Interviewer: An arginine on this shikimate kinase from Coxiellaceae meets both an acid and an amide of the starting minibinder, a 65-residue design with two helices. Here are the sequences.

Target: MKKNLTNIYLIGLMGAGKTSVGSQLAKLTKRILYDSDKEIEKRTGADIAWIFEMEGEAGFRRREREMIEALCKLDNIILATGGGVVLDEKNRQQISETGVVIYLTASIDTQLKRIGQKGEMRRPLFIKNNSKEKLQQLNEIRKPLYQAMADLVYPTDDLNPRQLATQILVDIKQTYSDL

Starting binder: DREEEFRKFLREFRRFKKMFRRFEKELEEKAEANENYKLTAEELNKLEFYQEQYFRFEEKLESFL

Modelled complex:
Amino acid sequence: MKKNLTNIYLIGLMGAGKTSVGSQLAKLTKRILYDSDKEIEKRTGADIAWIFEMEGEAGFRRREREMIEALCKLDNIILATGGGVVLDEKNRQQISETGVVIYLTASIDTQLKRIGQKGEMRRPLFIKNNSKEKLQQLNEIRKPLYQAMADLVYPTDDLNPRQLATQILVDIKQTYSDL
Amino acid sequence: DREEEFRKFLREFRRFKKMFRRFEKELEEKAEANENYKLTAEELNKLEFYQEQYFRFEEKLESFL
Repeated sequence: MKKNLTNIYLIGLMGAGKTSVGSQLAKLTKRILYDSDKEIEKRTGADIAWIFEMEGEAGFRRREREMIEALCKLDNIILATGGGVVLDEKNRQQISETGVVIYLTASIDTQLKRIGQKGEMRRPLFIKNNSKEKLQQLNEIRKPLYQAMADLVYPTDDLNPRQLATQILVDIKQTYSDL
Repeated sequence: DREEEFRKFLREFRRFKKMFRRFEKELEEKAEANENYKLTAEELNKLEFYQEQYFRFEEKLESFL
């Protein structure tokens, strides 16, 4: 039997457009958009940063794994994942087995622009000092994980979310319609 | 109540910014102690987590405006 590929998963780093593209995909397909961080917040009643502070990264990642497991059992959803979801091997396996994985990318320059070149006085240290080098290091660590999972890959640098969502749906139908 | 929701959001955002700045200070102290200090994979992943949450807070702020 063919594996169940009804779900659409969006992966990638912050600023890659997962939520905006996911929203357009949801509108075009009439599917529900889930955001794994929001679902954790709904279940716990606490924001993610608070969970991270009180339970540490390990506690947050455990909650994230449980949430991904639950969401992957649903059918016909769009899931926008947190950037670190791919760090866990079980998450990678469950996502890859239950849907089409869309990797959204952005160039280093676009990531820096989106990270907050506006409002210089509000920038965190990551943006201010050596932010290009740090972002490059992060991309090098994460890229292999995202690439290994990806069924389809799209740069978001110059496309608006609706145009990109439309193209993604066309490509999914062309790639998987004969299966 | 929209106003009450916004006030809660602002408190959460302020608390988050304090957490993020505390982490940044830890990294600055390590860099001061060792001019060639390079962030570990764990530190980079934590930094990415904080930056991602910062974007989420900014997006939510825009939804109130």

How should we read what follows?

Designer: All structures and binding outcomes here are computed predictions, with no laboratory measurement behind them. That arginine is the target's Arg142, met by Glu48 and Asn45 on the binder's second helix. In each round, a script mutates the best design so far, the incumbent.

Interviewer: What happens with E28R+L44I?

Designer: The model makes it less likely to bind than the start. On the binder, Glu28 only grazes target Leu125, while Leu44 rests against target Gln137 and Ile141. Isoleucine branches closer to the backbone and may fit differently, but the variant has no reliable pose to check.

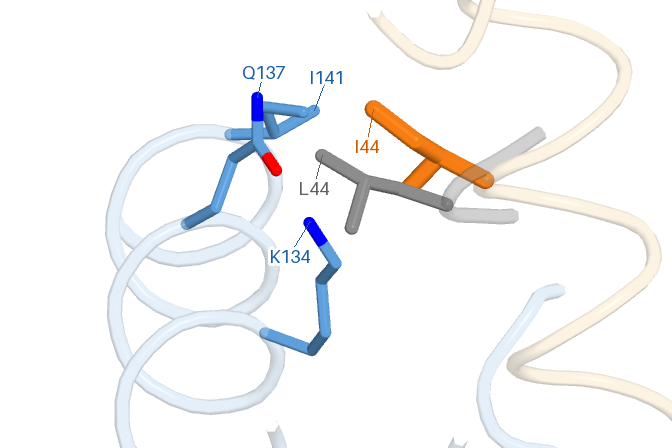
L44I beside target Gln137 and Ile141, with the old side chain gray, the new one orange and target residues blue. The close-ups each come from a single predicted structure, whose polar contacts are dashed; the discussion ignores those that don't recur across predictions.

Interviewer: And A41S+Y54N+R56S?

Designer: Predicted binding becomes less likely. Binder Ala41 is marginal, but Tyr54 hydrogen-bonds to the backbone of target Arg122, and binder Arg56 forms a salt bridge with target Asp37. The shorter replacements probably reach neither partner, though their placement is uncertain.

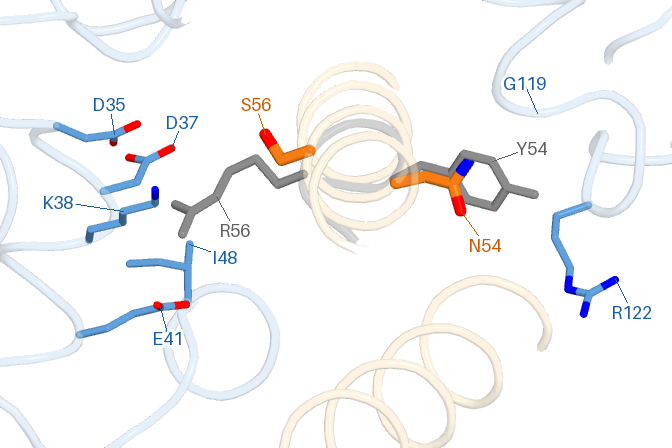
Y54N and R56S with target Asp35, Asp37 and Arg122.

Interviewer: How about K46Q+L47M+F49M?

Designer: It is less likely to bind, by the model. Binder Lys46 lies against target Phe52, binder Leu47 against target Phe126 and Lys134, and binder Phe49 among target Ile48, Phe52 and Phe60. Flexible methionine may fill that aromatic patch poorly, but with no trustworthy pose I cannot single it out.

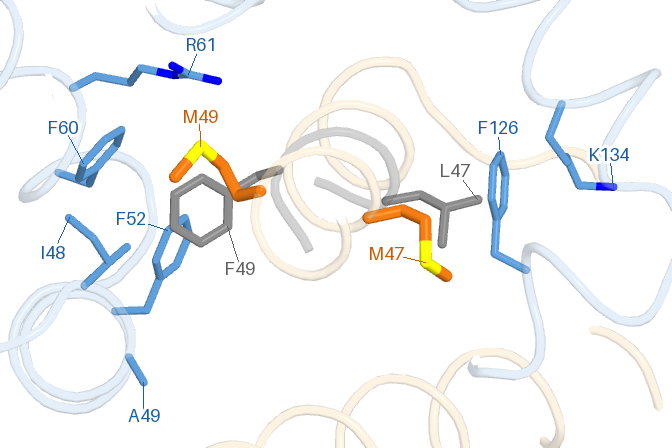
F49M and L47M with target Phe52, Phe60 and Phe126.

Interviewer: What does E24Y do alone?

Designer: It lowers the modelled likelihood of binding, so the start remains the incumbent. Glu24, on the binder's first helix, touches target Pro124 and hydrogen-bonds to the backbone of target Leu125. A bulky ring may not preserve that arrangement; the model cannot place this variant with confidence.

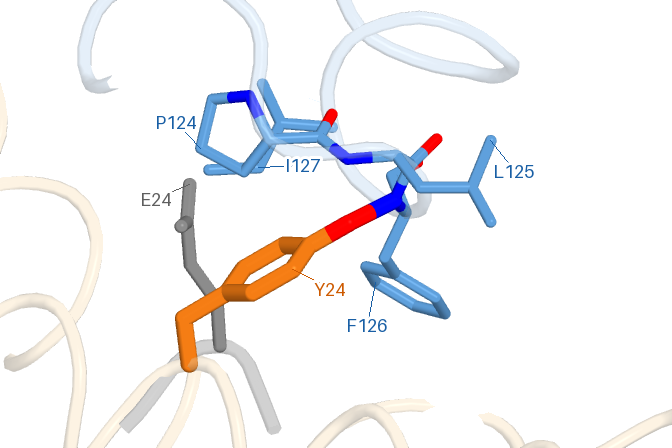
E24Y near target Pro124 and Leu125.

Interviewer: Where does E12N+Q51M lead?

Designer: To a design the model finds more likely to bind, and both mutations carry forward. Binder Glu12 sits near target Asp47, acid beside acid, whereas neutral Asn12 hydrogen-bonds to it. On the second helix, Met51 keeps glutamine's contact with target Met14 and trades target Ile127 for Phe126, greasy surroundings that should suit it. Either change could be responsible. Binder Tyr54 also shifts from the target's Arg122 backbone to Met121.

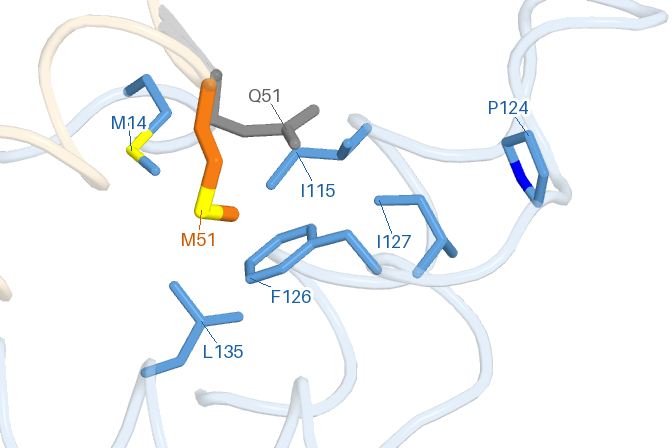
Q51M among target Met14, Phe126 and Ile127.

Interviewer: What about M19L+E48Y+F55E?

Designer: That combination is predicted to be less likely to bind than the new incumbent. Binder Tyr48 gains a hydrogen bond to the backbone of target Met14 but gives up glutamate's salt bridge with target Arg142. Binder Glu55 loses phenylalanine's packing against target Arg114 and Ile115. On the first helix, Leu19 keeps target Glu53 but lets go of Ala49. Any of these losses could contribute.

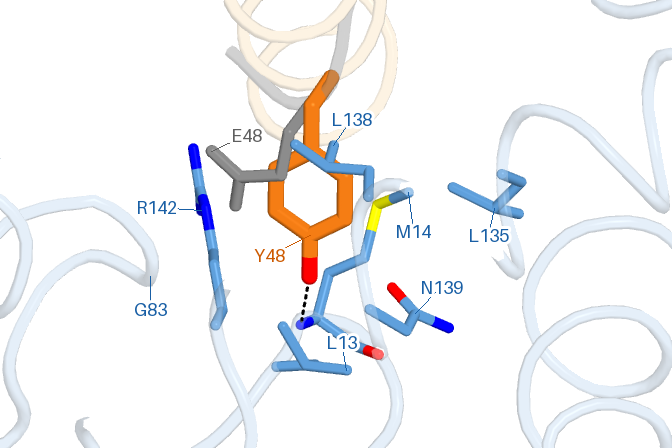
E48Y with target Met14, Leu138 and Arg142.

Interviewer: And R56K?

Designer: By the model, it is about as likely to bind, and the incumbent keeps arginine. Binder Lys56 makes the same salt bridges to target Asp35 and Asp37, losing only the packing against Asp37. That suggests positive charge matters more here than exact shape.

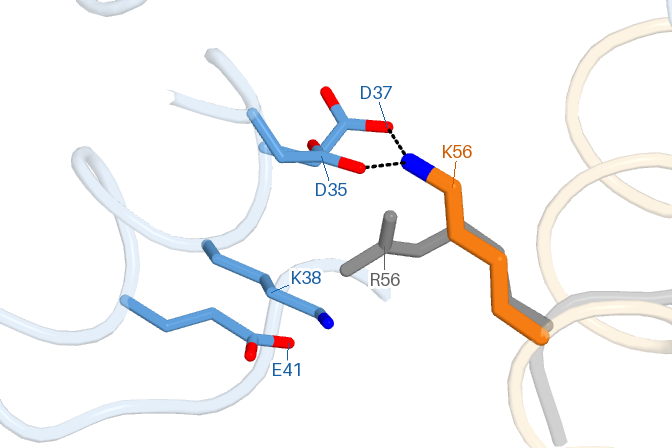
R56K facing target Asp35 and Asp37.

Interviewer: How does N45H+F55Q fare?

Designer: Binding is less likely in the prediction. Binder His45 does what asparagine does, touching target Leu87 and hydrogen-bonding to Arg142. Binder Gln55, however, only skims target Arg114 and Ile115, where phenylalanine makes firm contact. I suspect the missing ring, although the pair is not separated.

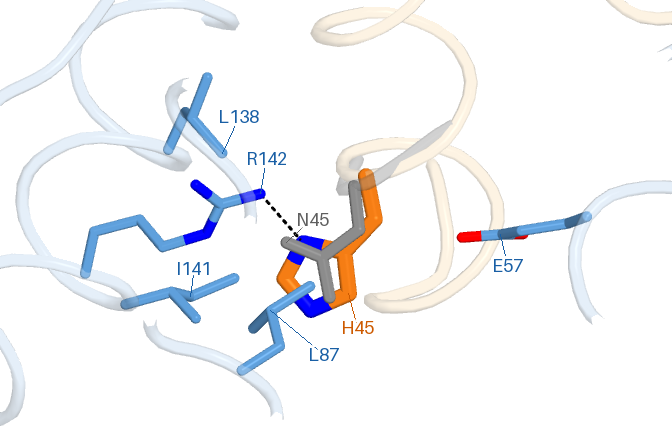
N45H near target Leu87 and Arg142.

Interviewer: What comes of K46L+Y50F+F57Y?

Designer: The model rates it more likely to bind, making it the incumbent. Binder Leu46 takes over lysine's contact with target Phe52, offering that ring a wholly nonpolar neighbor, while binder Phe50 touches it more lightly than tyrosine does. Binder Phe57 has no steady partner, but Tyr57 adds a hydroxyl and hydrogen-bonds to target Asp47. Elsewhere, binder Leu27 reaches target Phe126 as Met51 leaves it, and binder Phe55 and Glu59 meet target Lys118. The gain belongs to the whole set.

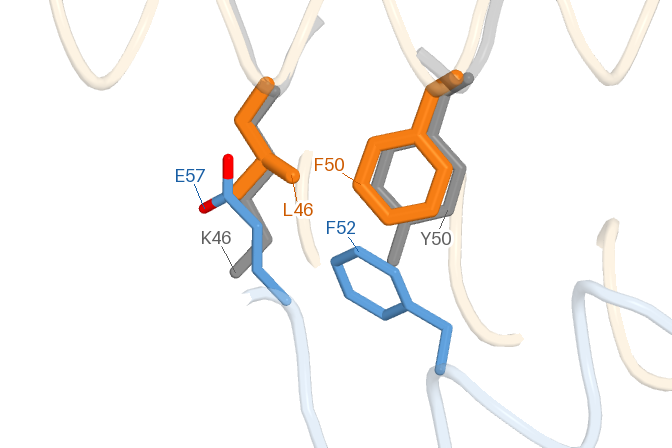
K46L and Y50F beside target Phe52 and Glu57.

Interviewer: And L27E+E48R+Y54P?

Designer: It is far less likely to bind, by the model. No dependable pose emerges, so I can only reason from the incumbent. Binder Glu27 puts a charge where leucine meets target Phe126. Binder Arg48 turns the salt bridge with target Arg142 into a likely repulsion. Binder Pro54 removes the tyrosine that reaches the target's Arg122 backbone and Pro124, and proline tends to break helices.

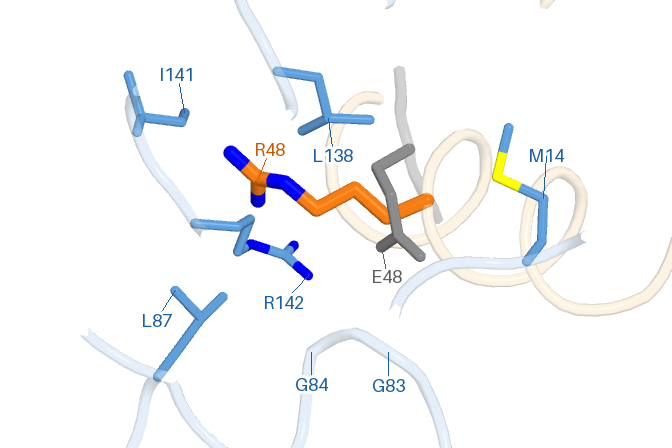
E48R near target Arg142, with the variant laid onto the earlier design's pose.

Interviewer: What about M51D+F55Q+R56L?

Designer: The predicted chance of binding falls. Binder Asp51 finds a salt bridge with target Arg123 and a hydrogen bond to the Leu125 backbone, but abandons methionine's contacts with target Ile127 and Leu135. Binder Gln55 loses target Lys118. Binder Leu56 still touches target Asp37, yet cannot pair with its charge or that of Glu41. The binder's first helix sheds contacts too. Apparently the new bonds do not cover the losses.

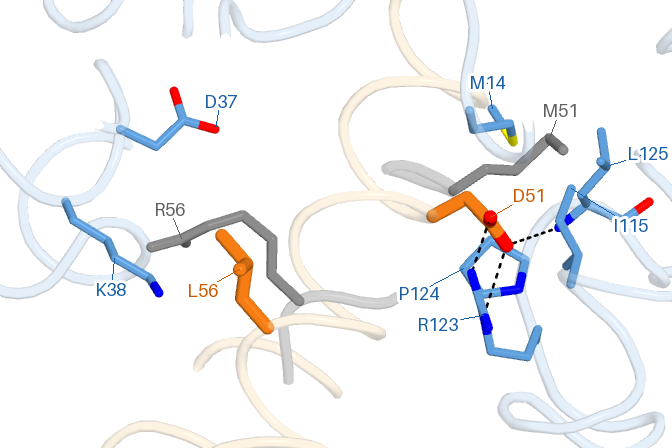
M51D and R56L with target Asp37, Arg123 and Leu125.

Interviewer: How does F49W do?

Designer: The modelled likelihood of binding is essentially unchanged, so phenylalanine stays. Binder Trp49 meets the same target residues, Ile48, Phe52 and Phe60, so the patch appears to accept a larger ring. Meanwhile, binder Glu24, Leu27 and Met51 lose packing along the target's stretch from Pro124 to Ile127, which may offset any benefit.

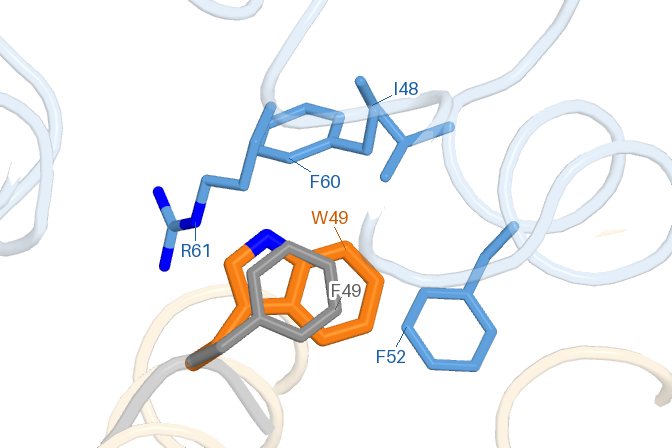
F49W against target Ile48, Phe52 and Phe60.

Interviewer: And M19L+Q53H?

Designer: This pair is more likely to bind, the model says, and joins the incumbent. Binder Leu19 matches methionine's contacts with target Ala49, Phe52 and Glu53. Binder His53 keeps glutamine's hydrogen bond to target Asp37 and its contact with Ile48, and now packs against Asp37 as well. Binder Leu46 gains target Glu57, while binder Arg56 loses its bridge to target Glu41. Less flexible side chains doing similar jobs may help. M19L also appears in an earlier losing set, a reminder that a group's outcome does not describe each member.

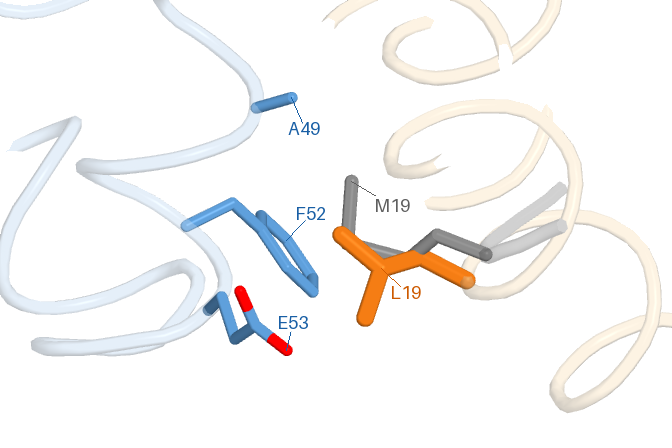
M19L beside target Ala49, Phe52 and Glu53.

Interviewer: What follows from F49I+F55L?

Designer: A design less likely to bind, by the model. Binder Ile49 keeps target Phe52 and Phe60 but leaves Ile48 for Glu57 and Arg61. Binder Leu55 touches target Ile115, as phenylalanine does. On the first helix, Arg15 loses target Trp50, and Leu19 loses target Phe52 and Glu53. Smaller side chains may seat the binder differently, even though they remain hydrophobic.

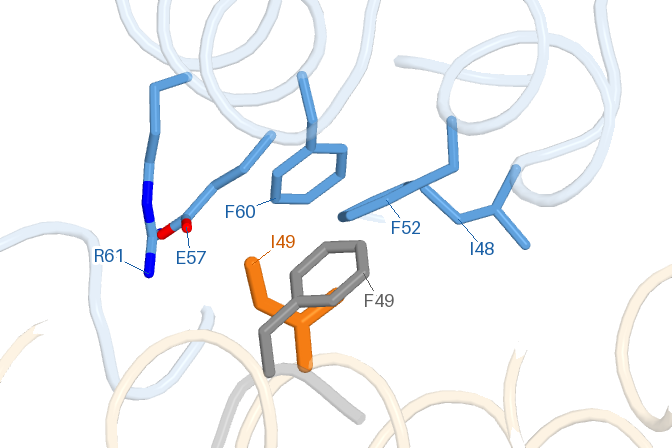
F49I among target Ile48, Phe52, Phe60 and Arg61.

Interviewer: And E24I+Y54F?

Designer: The model judges binding less likely. In the incumbent, binder Glu24 hydrogen-bonds to the backbone of target Phe126, and binder Tyr54 to that of target Arg122. Neither replacement side chain can do so. Ile24 hardly reaches the target, and Phe54 slides from the target's Arg123 and Pro124 to Met121 and Arg122. Binder Leu47 also loses target Phe126. This loop may prefer some polar partners.

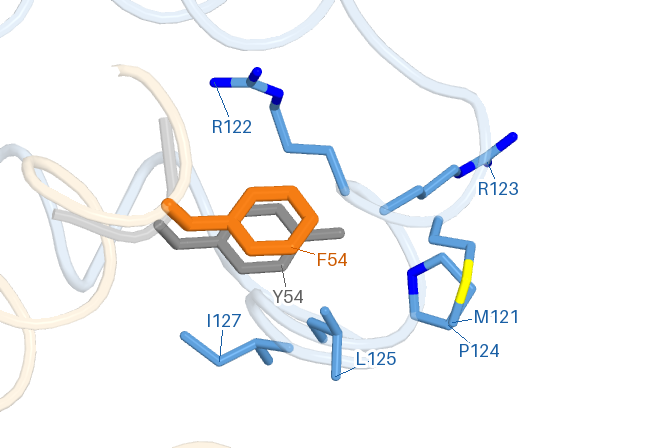
Y54F along the target's loop from Met121 to Pro124.

Interviewer: What does F49W do on the present incumbent?

Designer: Here it is predicted to be more likely to bind, and it is kept. Binder Trp49 again meets target Ile48, Phe52 and Phe60, just as phenylalanine does. Binder Glu24 loses its backbone hydrogen bond, and binder Glu48 and Tyr54 lose some packing, so the contacts do not explain the gain. The background now includes M19L+Q53H, which may change how the larger ring fits.

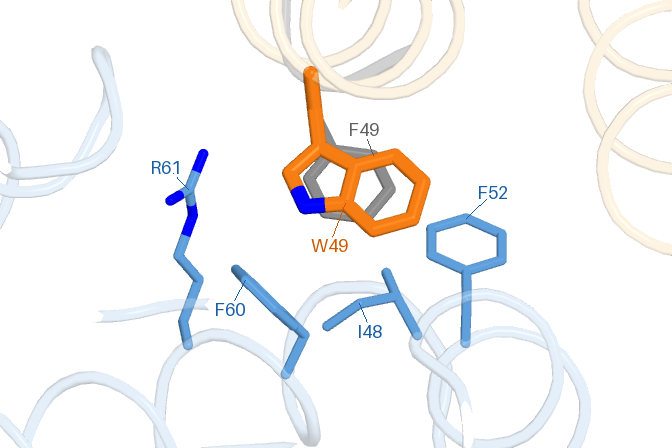
F49W with target Ile48, Phe52, Phe60 and Arg61.

Interviewer: Which design comes out best overall?

Designer: That one, carrying E12N+M19L+K46L+F49W+Y50F+Q51M+Q53H+F57Y. By the model, it is far more likely to bind than the start, and its interface is predicted with confidence.

Final binder: DREEEFRKFLRNFRRFKKLFRRFEKELEEKAEANENYKLTAEELNLLEWFMEHYFRYEEKLESFL

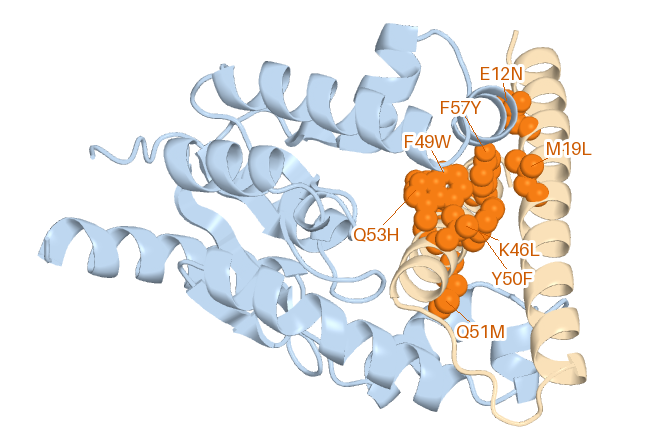
The whole final complex, with the target pale blue, the binder pale orange and side chains that differ from the start as orange spheres.

Interviewer: So what does this target want from a binder?

Designer: The predictions favor an interface carried mainly by the binder's second helix. They favor a large aromatic at binder position 49 for target Ile48, Phe52 and Phe60, with nonpolar neighbors at binder positions 19, 46 and 50. Binder Met51 suits target Met14, and binder Phe55 stays throughout, since every set replacing it does worse.

Charges should complement the target: an acid at binder position 48 for Arg142, and arginine or lysine at binder position 56 for Asp35 and Asp37. Binder Glu52, never varied, pairs with target Lys18. Neutral hydrogen bonders fit at binder positions 12 and 57 for target Asp47, and histidine at binder position 53 for target Asp37.

The predictions disfavor like charges facing each other, smaller or polar replacements for the aromatic rings at binder positions 49 and 55, proline within the helix, and swapping out binder Glu24 or Tyr54. Most of this rests on grouped mutations, so it is firmer for combinations than for single positions.